Designing a small binder for a Methylomonas universal stress protein

The site on this universal stress protein from Methylomonas poses a problem of mixed chemistry. Aromatic and aliphatic side chains lie among charged groups and loop backbone, so a binder must cover greasy surface while giving polar atoms suitable partners. The candidate is a 68-residue minibinder that meets the site with two helices.

Target sequence: MKRTIFIPTDFSEASLGLVAHTLLLAGDDEIEIVLTHCFFLTDSIVELLFFDKDELFKSLKTRQFNTAFRALRKKYSQVKVVFRWEIFTGFTQAAFRNFVSGNRITEAIIPQPYFQLTHAIGNFDPTPYVRRSRLPVAVVSHYAYLMA

Starting binder: NEELEKIEDEIMKIAGMIMEKLIKYILKKLGGKTAEKLIKKLTKAYNKFSDEVTKIFDEIEEEIEKNQ

Modelled complex:
Amino acid sequence: MKRTIFIPTDFSEASLGLVAHTLLLAGDDEIEIVLTHCFFLTDSIVELLFFDKDELFKSLKTRQFNTAFRALRKKYSQVKVVFRWEIFTGFTQAAFRNFVSGNRITEAIIPQPYFQLTHAIGNFDPTPYVRRSRLPVAVVSHYAYLMA
Amino acid sequence: NEELEKIEDEIMKIAGMIMEKLIKYILKKLGGKTAEKLIKKLTKAYNKFSDEVTKIFDEIEEEIEKNQ
């Protein structure tokens, strides 16, 4: 069975510690990581501010973030992984279930504590939705240390 | 509990719609770094609100189970 793993990000370098954790434990598994910006505004606000999803991601993916991400991919180049970037723009458990189904997500990672929210406008903590989603969930503490 | 979850979802939907309306207003009136700073503060407030709502609804569900 293919593993499709939901991982939230606020586009901080520290948030990539969740990815590092997942890659460290992947072994020989073939995995897909869905890096998700949980954005509490609707798609209409995204279009107003950014024209489209790709422009939003360009604005949030800083040079520092991209450099850290490339280093991470190089460090774990032996892992069979595909990365996909998504925005979750819902306010409800039902919306999150639809996101999970539409993206074929089979398991989730959540940070504890959640991110500082200093870098990504509109980012919200999806933990309540993830915990209530009936997905297998791993809680990762000290994720920032994995990027050190 | 499907009905309790639906009630919680309605609360969060209304809060989200109000926050979106406020953010659109801020962007229209201010723009730039001032709008960004205020929207970041609103995001933090929304996250705190969402967290508290979740805790309350978890407690409600727990109390219902205790009395069944």
């Amino acid at each position: 069975m293919k593993r499709t793993i939901f991982i939230p990000t606020d586009f901080s370098e520290a948030s990539l510690g969740l990815v590092a954790h997942t890659l460290l434990l992947a072994g020989d598994d073939e995995i897909e990581i869905v890096l998700t910006h949980c954005f509490f505004l609707t798609d209409s606000i995204v279009e107003l501010l950014f024209f489209d999803k790709d422009e939003l991601f360009k604005s949030l993916k800083t040079r520092q973030f991209n450099t850290a991400f490339r280093a991470l991919r190089k460090k774990y180049s032996q892992v069979k992984v595909v990365f996909r970037w998504e925005i979750f723009t819902g306010f409800t458990q039902a919306a999150f279930r639809n996101f999970v189904s539409g993206n074929r997500i089979t398991e989730a990672i959540i940070p504890q504590p959640y991110f500082q929210l200093t870098h990504a406008i509109g980012n919200f903590d999806p933990t309540p939705y993830v915990r209530r989603s009936r997905l297998p969930v791993a809680v990762v503490s000290h994720y920032a240390y994995l990027m050190a | 509990n499907e009905e309790l979850e639906k009630i919680e979802d309605e609360i969060m939907k209304i809060a989200g719609m109000i926050m979106e309306k406020l953010i659109k207003y801020i962007l229209k009136k201010l723009g730039g770094k001032t709008a960004e700073k205020l929207i970041k503060k609103l995001t933090k407030a929304y996250n705190k609100f969402s967290d508290e709502v979740t805790k309350i609804f978890d407690e409600i569900e727990e109390e219902i189970e205790k009395n069944q």

All structures and binding effects here are computed, and only experiments could confirm them. Each trial alters the template, meaning the best design so far. Every change is in the binder, whose first helix holds the positions discussed from 5 to 28 and whose second holds those from 36 to 58.

Trial 1. What do leucine in place of Glu5 and asparagine in place of Asp9 do to binding? Prediction: They impair it, and the template stays. Glu5 forms a salt bridge with target Arg97, while Asp9 hydrogen-bonds to the backbone of target Gln93 and Ala94. The variant has no reliable pose, so blaming the two lost negative charges is only an inference.

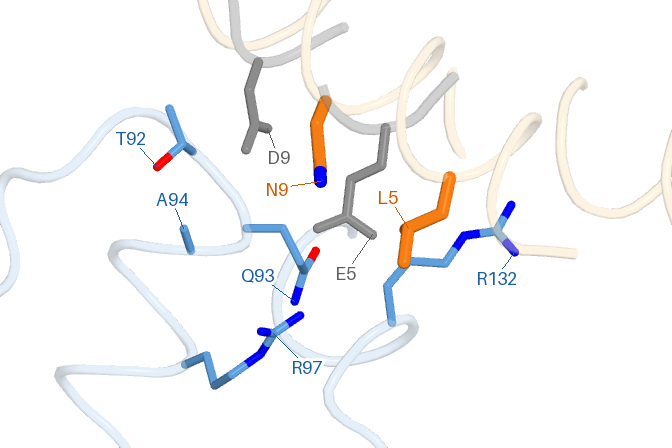
Leucine in place of Glu5 and asparagine in place of Asp9 near target Gln93, Ala94 and Arg97, with old side chains gray, new ones orange and target residues blue. In every panel, a dashed line is a polar contact in that particular model; the discussion ignores those that don't recur across predictions.

Trial 2. Does binding rise with tyrosine in place of both Met17 and Thr43? Prediction: No, it falls, and the pair is dropped. Met17 only grazes target Phe91, but Thr43 nestles against target Phe40, Gly122 and Asn123 and hydrogen-bonds to the Gly122 backbone. A large ring may crowd that spot, though the variant's placement is too uncertain to tell.

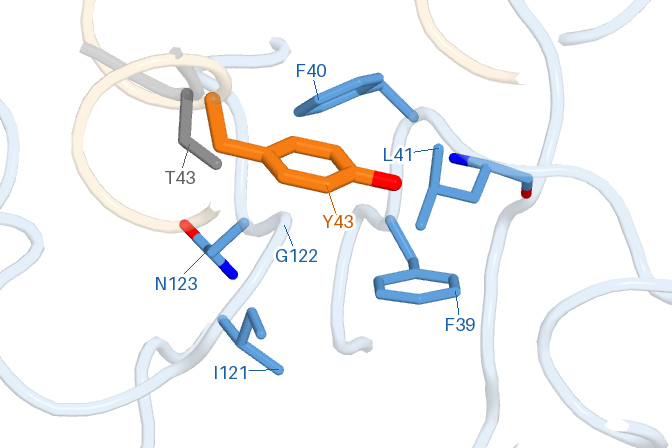
Tyrosine in place of Thr43, overlaid on the earlier pose, with target Phe40, Gly122 and Asn123.

Trial 3. In which direction do tyrosine in place of Glu20 and phenylalanine in place of Asn47 push binding? Prediction: Downward, so the template stands. Glu20 hydrogen-bonds to target Thr42, and Asn47 to the backbone of target Asn123 and Asp125. The rings may disrupt these polar links, but no trustworthy pose emerges.

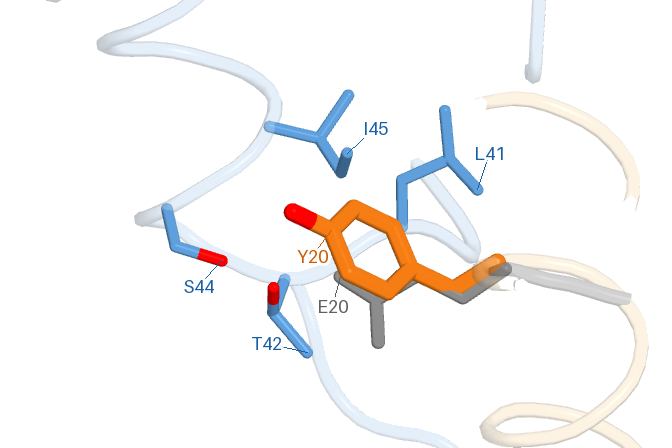
Tyrosine in place of Glu20, overlaid on the earlier pose, with target Leu41, Thr42 and Ile45.

Trial 4. Does a variant with glutamine in place of Glu20 and phenylalanine in place of Thr54 outperform the template? Prediction: Yes, it binds better and becomes the template. The pose shifts, and position 20 moves from target Leu41, Thr42 and Ile45 to Phe40, Leu41 and Phe91. Where Thr54 lies against target Pro128, Phe54 spreads across Pro128, Tyr129 and Arg132. A neutral amide beside aromatic rings and broader nonpolar cover could both help. Binder Lys24 also gains a salt bridge with target Asp43.

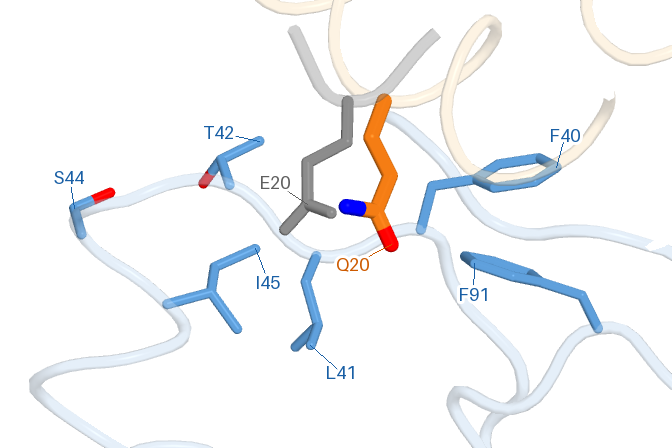
Glutamine in place of Glu20, with target Phe40, Leu41, Thr42 and Phe91.

Trial 5. What do tyrosine in place of Ile23 and alanine in place of Ser50 do to binding? Prediction: They weaken it and are set aside. Tyr23 keeps the contact with target Phe40 and adds Gly122, while position 50 still just brushes target Pro128. However, binder Met19 loses Phe40 and binder Glu5 loses its bridge to target Arg97, suggesting that a local gain can unsettle other contacts.

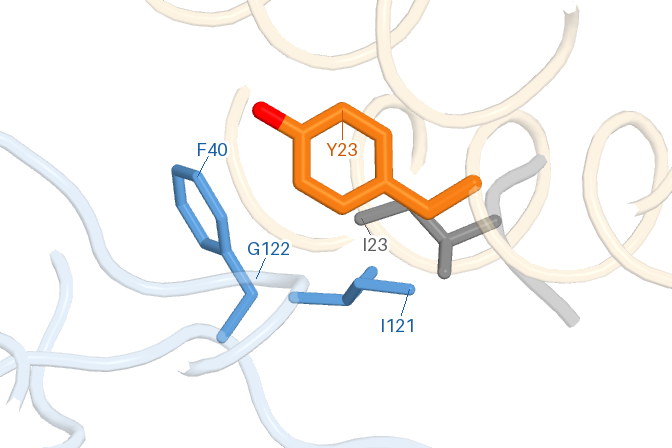
Tyrosine in place of Ile23, with target Phe40, Ile121 and Gly122.

Trial 6. Does binding rise with tryptophan in place of Met19 and isoleucine in place of Leu27? Prediction: No, it declines, and the template stays. Met19 rests on target Phe40 and Leu27 on target Ile121, whereas neither replacement holds a lasting contact. All four side chains are hydrophobic, so shape probably matters here.

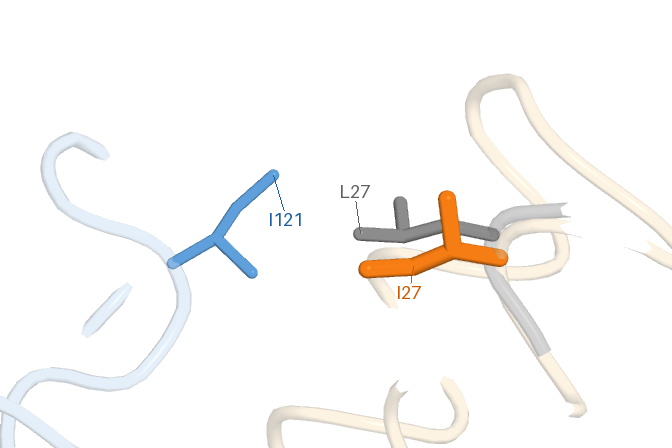
Isoleucine in place of Leu27, with target Ile121.

Trial 7. In which direction do arginine in place of Glu8 and phenylalanine in place of Asn47 push binding? Prediction: Sharply downward, and neither is kept. Glu8 pairs with target Arg132, which another arginine would tend to repel. Phenylalanine cannot reproduce the hydrogen bond from Asn47 to the target's Asp125 backbone. With no dependable pose, both explanations remain tentative.

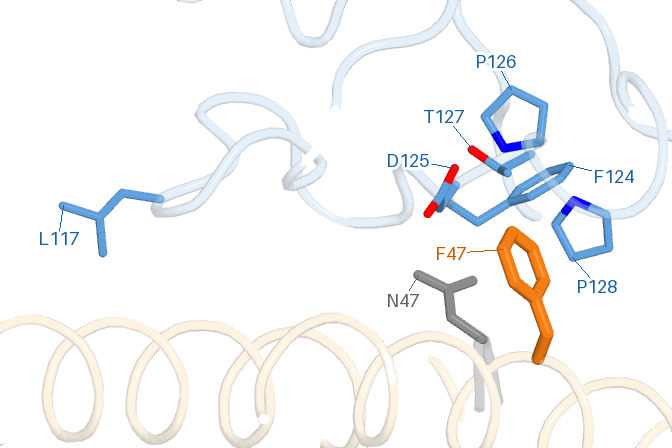
Phenylalanine in place of Asn47, with target Phe124, Asp125 and Pro128.

Trial 8. Does a variant with tyrosine in place of Asp9 and serine in place of Met19 outperform the template? Prediction: No, it binds far worse and is discarded. In the template, Asp9 sits against target Thr92 and Met19 against target Phe40. Extra bulk at the first or lost nonpolar surface at the second could be responsible, but the variant cannot be placed reliably.

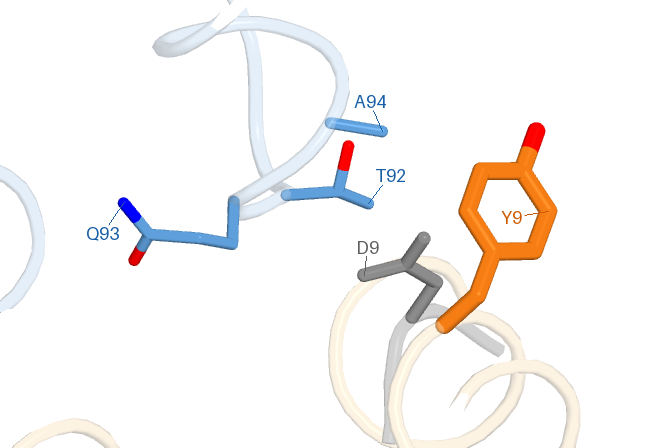
Tyrosine in place of Asp9, with target Thr92, Gln93 and Ala94.

Trial 9. What do tryptophan in place of Phe54 and glutamate in place of Asp58 do to binding? Prediction: They impair it, leaving the template as it is. Trp54 meets target Arg131 instead of Pro128, Tyr129 and Arg132. Glu58 keeps its negative charge but loses the salt bridge with target Arg132. Both side chains grow, perhaps beyond what this patch accommodates.

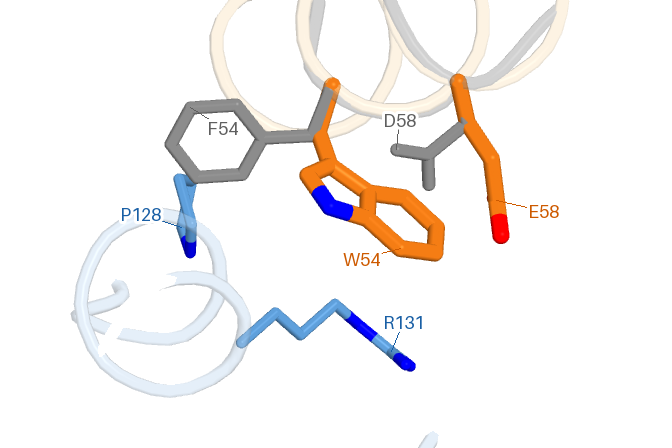
Tryptophan in place of Phe54 and glutamate in place of Asp58, with the old binder overlaid on the new pose, near target Pro128 and Arg131.

Trial 10. Does binding rise with threonine in place of Glu8 and glutamate in place of Ser50? Prediction: No, it falls steeply, and the pair is rejected. Threonine removes the charge that pairs with target Arg132, and glutamate adds one where Ser50 skims nonpolar target Pro128. Either could be costly, though the resulting pose is uncertain.

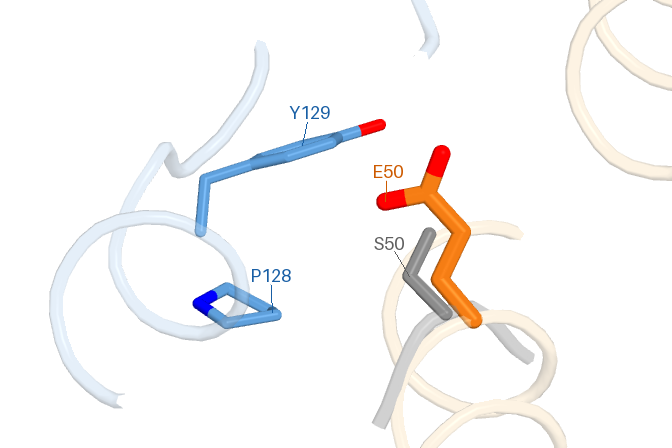
Glutamate in place of Ser50, overlaid on the earlier pose, with target Pro128 and Tyr129.

Trial 11. In which direction do valine in place of Gly16 and histidine in place of Asn47 push binding? Prediction: Far downward, so the template holds. Gly16 lightly touches target Phe40 and Phe91, where there may be little room for a side chain. Histidine can form hydrogen bonds, but may not match asparagine's geometry at target Asp125. No credible pose is available to test either idea.

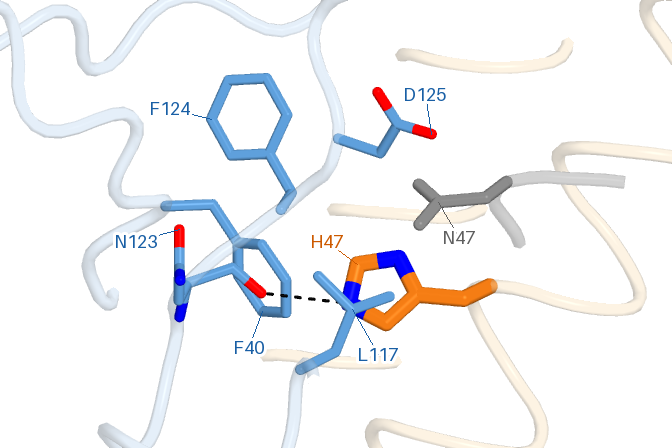
Histidine in place of Asn47, with target Asn123, Phe124 and Asp125.

Trial 12. Does a variant with valine in place of Met12 and tyrosine in place of Phe54 outperform the template? Prediction: No, it underperforms and is dropped. Position 12 remains marginal near target Phe91 and Tyr129. Tyr54 keeps target Tyr129 and Arg132 but trades Pro128 for Gln93, hydrogen-bonding to its backbone. Binder Lys24 and Leu27 lose target Asp43 and Ile121 respectively, which may outweigh the new bonds.

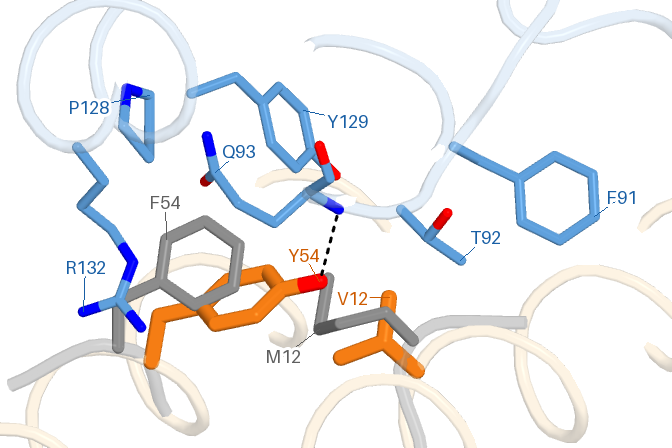
Tyrosine in place of Phe54 and valine in place of Met12, with target Phe91, Gln93, Pro128, Tyr129 and Arg132.

Trial 13. What does arginine in place of both Ile23 and Leu27 do to binding? Prediction: It weakens binding greatly, and the template stays. The original residues cover target Phe40 and Ile121. Burying two charges against those greasy side chains is probably expensive, although no settled pose shows it.

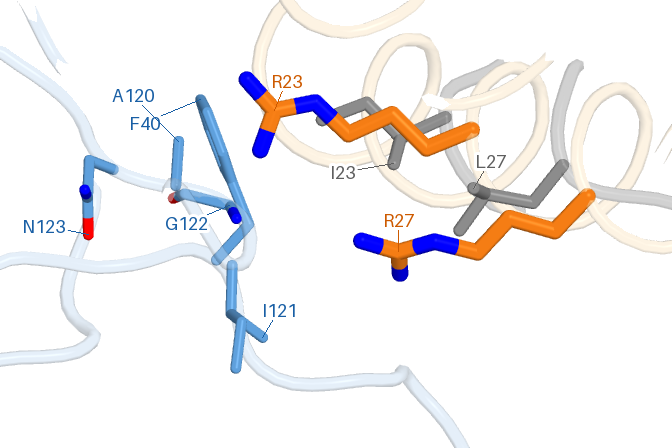
Arginine in place of Ile23 and Leu27, with target Phe40 and Ile121.

Trial 14. Does binding rise with tyrosine in place of Glu8 and phenylalanine in place of Asn47? Prediction: No, it drops sharply, and neither change survives. The pose is again unreliable. Tyrosine cannot form the salt bridge to target Arg132, nor phenylalanine the side-chain hydrogen bond to target Asp125. Both positions may need their original chemistry, but neither is tested alone.

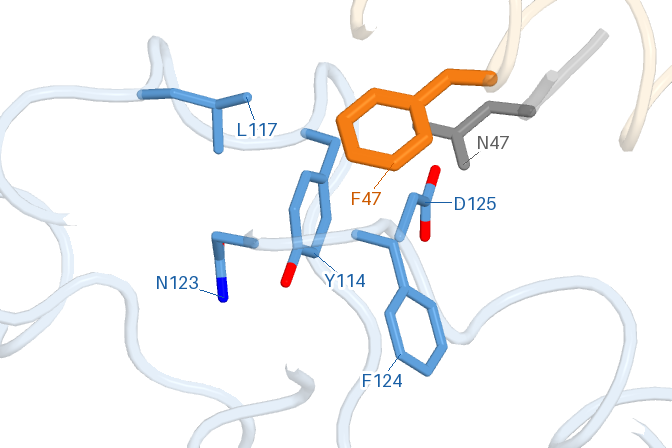
Phenylalanine in place of Asn47, with target Asn123, Phe124 and Asp125.

Trial 15. In which direction do tyrosine in place of Met17 and tryptophan in place of Tyr46 push binding? Prediction: Strongly upward, giving a new template. Tyr17 lies on target Phe91, as methionine does. Trp46 gives up a hydrogen bond to target Tyr129 but spans Phe124 as well as Phe40, and binder Thr43 gains a hydrogen bond to the target's Asn123 backbone. The broad indole plausibly suits this aromatic cluster, though the credit cannot be divided. Tyr17 also appears in trial 2, which hints that Tyr43 is the problem there.

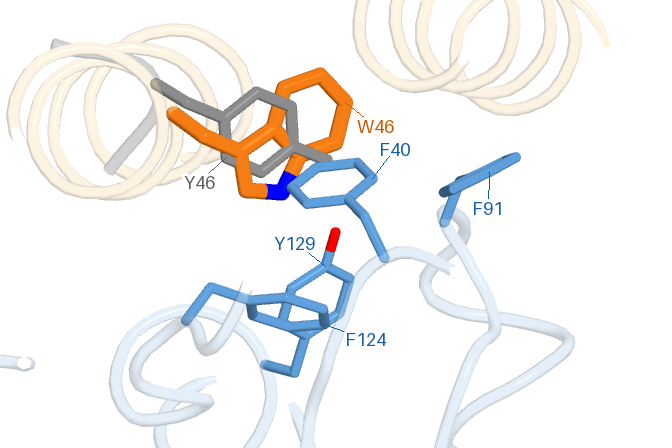
Tryptophan in place of Tyr46, with target Phe40, Phe91, Phe124 and Tyr129.

Trial 16. Does a variant with glutamate in place of Lys13 and lysine in place of Ile39 outperform the template? Prediction: No, it binds much worse and is set aside. Position 13 slips from packing against target Thr92 to grazing it. Lys39 still meets target Ile121, but binder Leu27 loses that residue and binder Thr43 loses target Phe40 and Gly122. A charge at this nonpolar edge may loosen the neighboring packing.

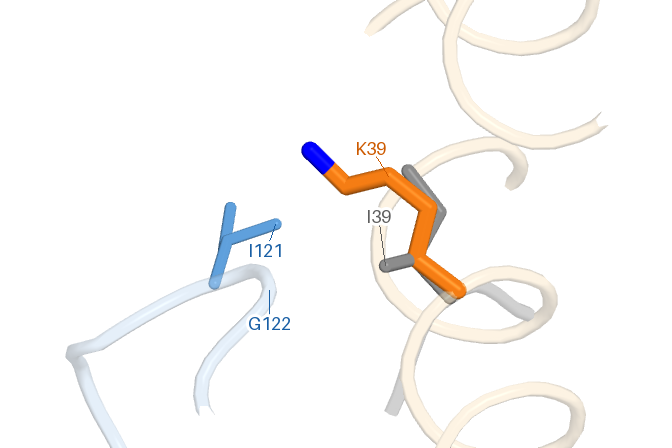
Lysine in place of Ile39, with target Ile121 and Gly122.

Trial 17. What does threonine in place of both Lys24 and Ser50 do to binding? Prediction: It enhances binding, and this variant becomes the template. Position 24 moves from target Thr42 to Asp43. Thr50 presses against target Pro128 and Tyr129, which serine hardly reaches, and binder Trp46 gains target Phe91. Closer packing may compensate for the hydrogen bonds that binder Gln20 and Thr43 lose to the target backbone.

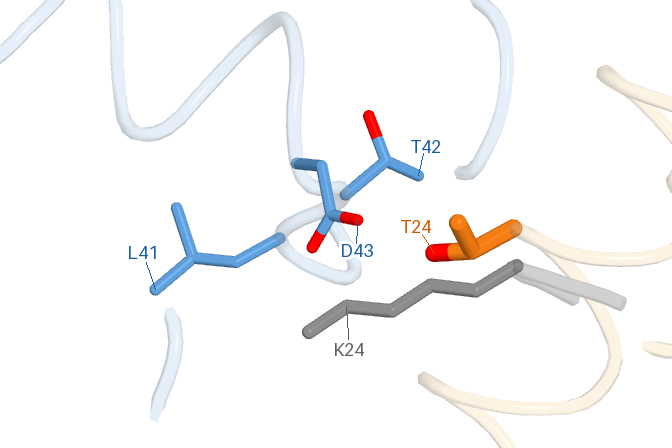
Threonine in place of Lys24, with target Leu41, Thr42 and Asp43.

Trial 18. Does binding rise with methionine in place of Gln20 and serine in place of Thr50? Prediction: No, it stays about level, so the template is retained. Met20 keeps target Leu41 and Phe91 while exchanging Phe40 for Asp43. Ser50 loosens the contact with target Pro128 and Tyr129, but binder Thr24 gains hydrogen bonds to target Asp43. These gains and losses may cancel.

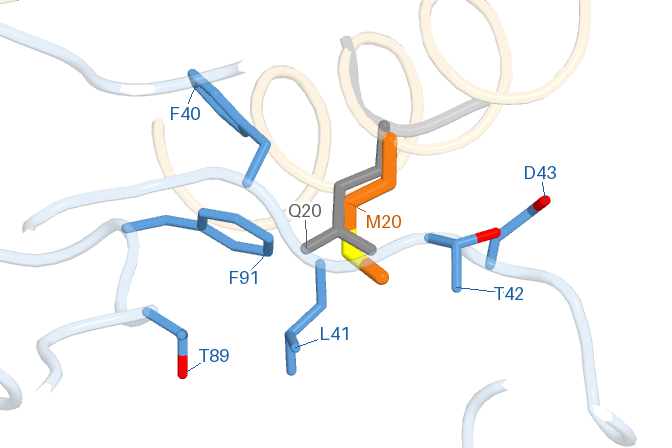
Methionine in place of Gln20, with target Phe40, Leu41, Asp43 and Phe91.

The best design is the one from trial 17. It carries Tyr17, Gln20, Thr24, Trp46, Thr50 and Phe54, has a confidently modelled interface, and is predicted to bind far better than the starting design.

Final binder: NEELEKIEDEIMKIAGYIMQKLITYILKKLGGKTAEKLIKKLTKAWNKFTDEVFKIFDEIEEEIEKNQ

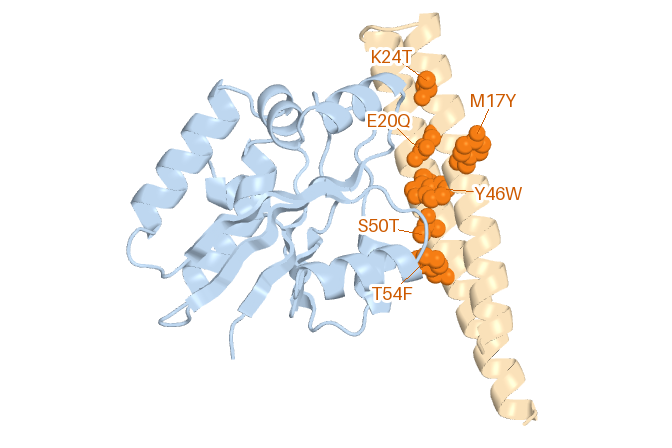
The whole final complex, with the target pale blue, the binder pale orange and side chains that differ from the start as orange spheres.

For this target, the predictions favor well-fitted nonpolar packing supported by polar anchors, with the caution that every change is tested in a pair. Binder Trp46 supplies a broad ring for target Phe40, Phe91 and Phe124, helped by Met19, Ile23 and an uncharged residue at 20. Tyr17 accompanies Trp46 in the largest predicted gain. Hydrophobic Leu27 and Ile39 cover target Ile121, and compact Thr43 fits beside target Gly122. Phe54 and a small neutral residue at 50 suit target Pro128 and Tyr129.

The favored polar anchors are binder Glu8 and Asp58 for target Arg132, Asn47 for target Asp125, and Lys28 for target Asp43, which binder Thr24 also touches. The predictions argue against removing the acid at 8 or 9, adding charge at 23, 27, 39 or 50, and placing rings at 43 or 47. They also discourage added bulk at 16 and a ring larger or more polar than phenylalanine at 54.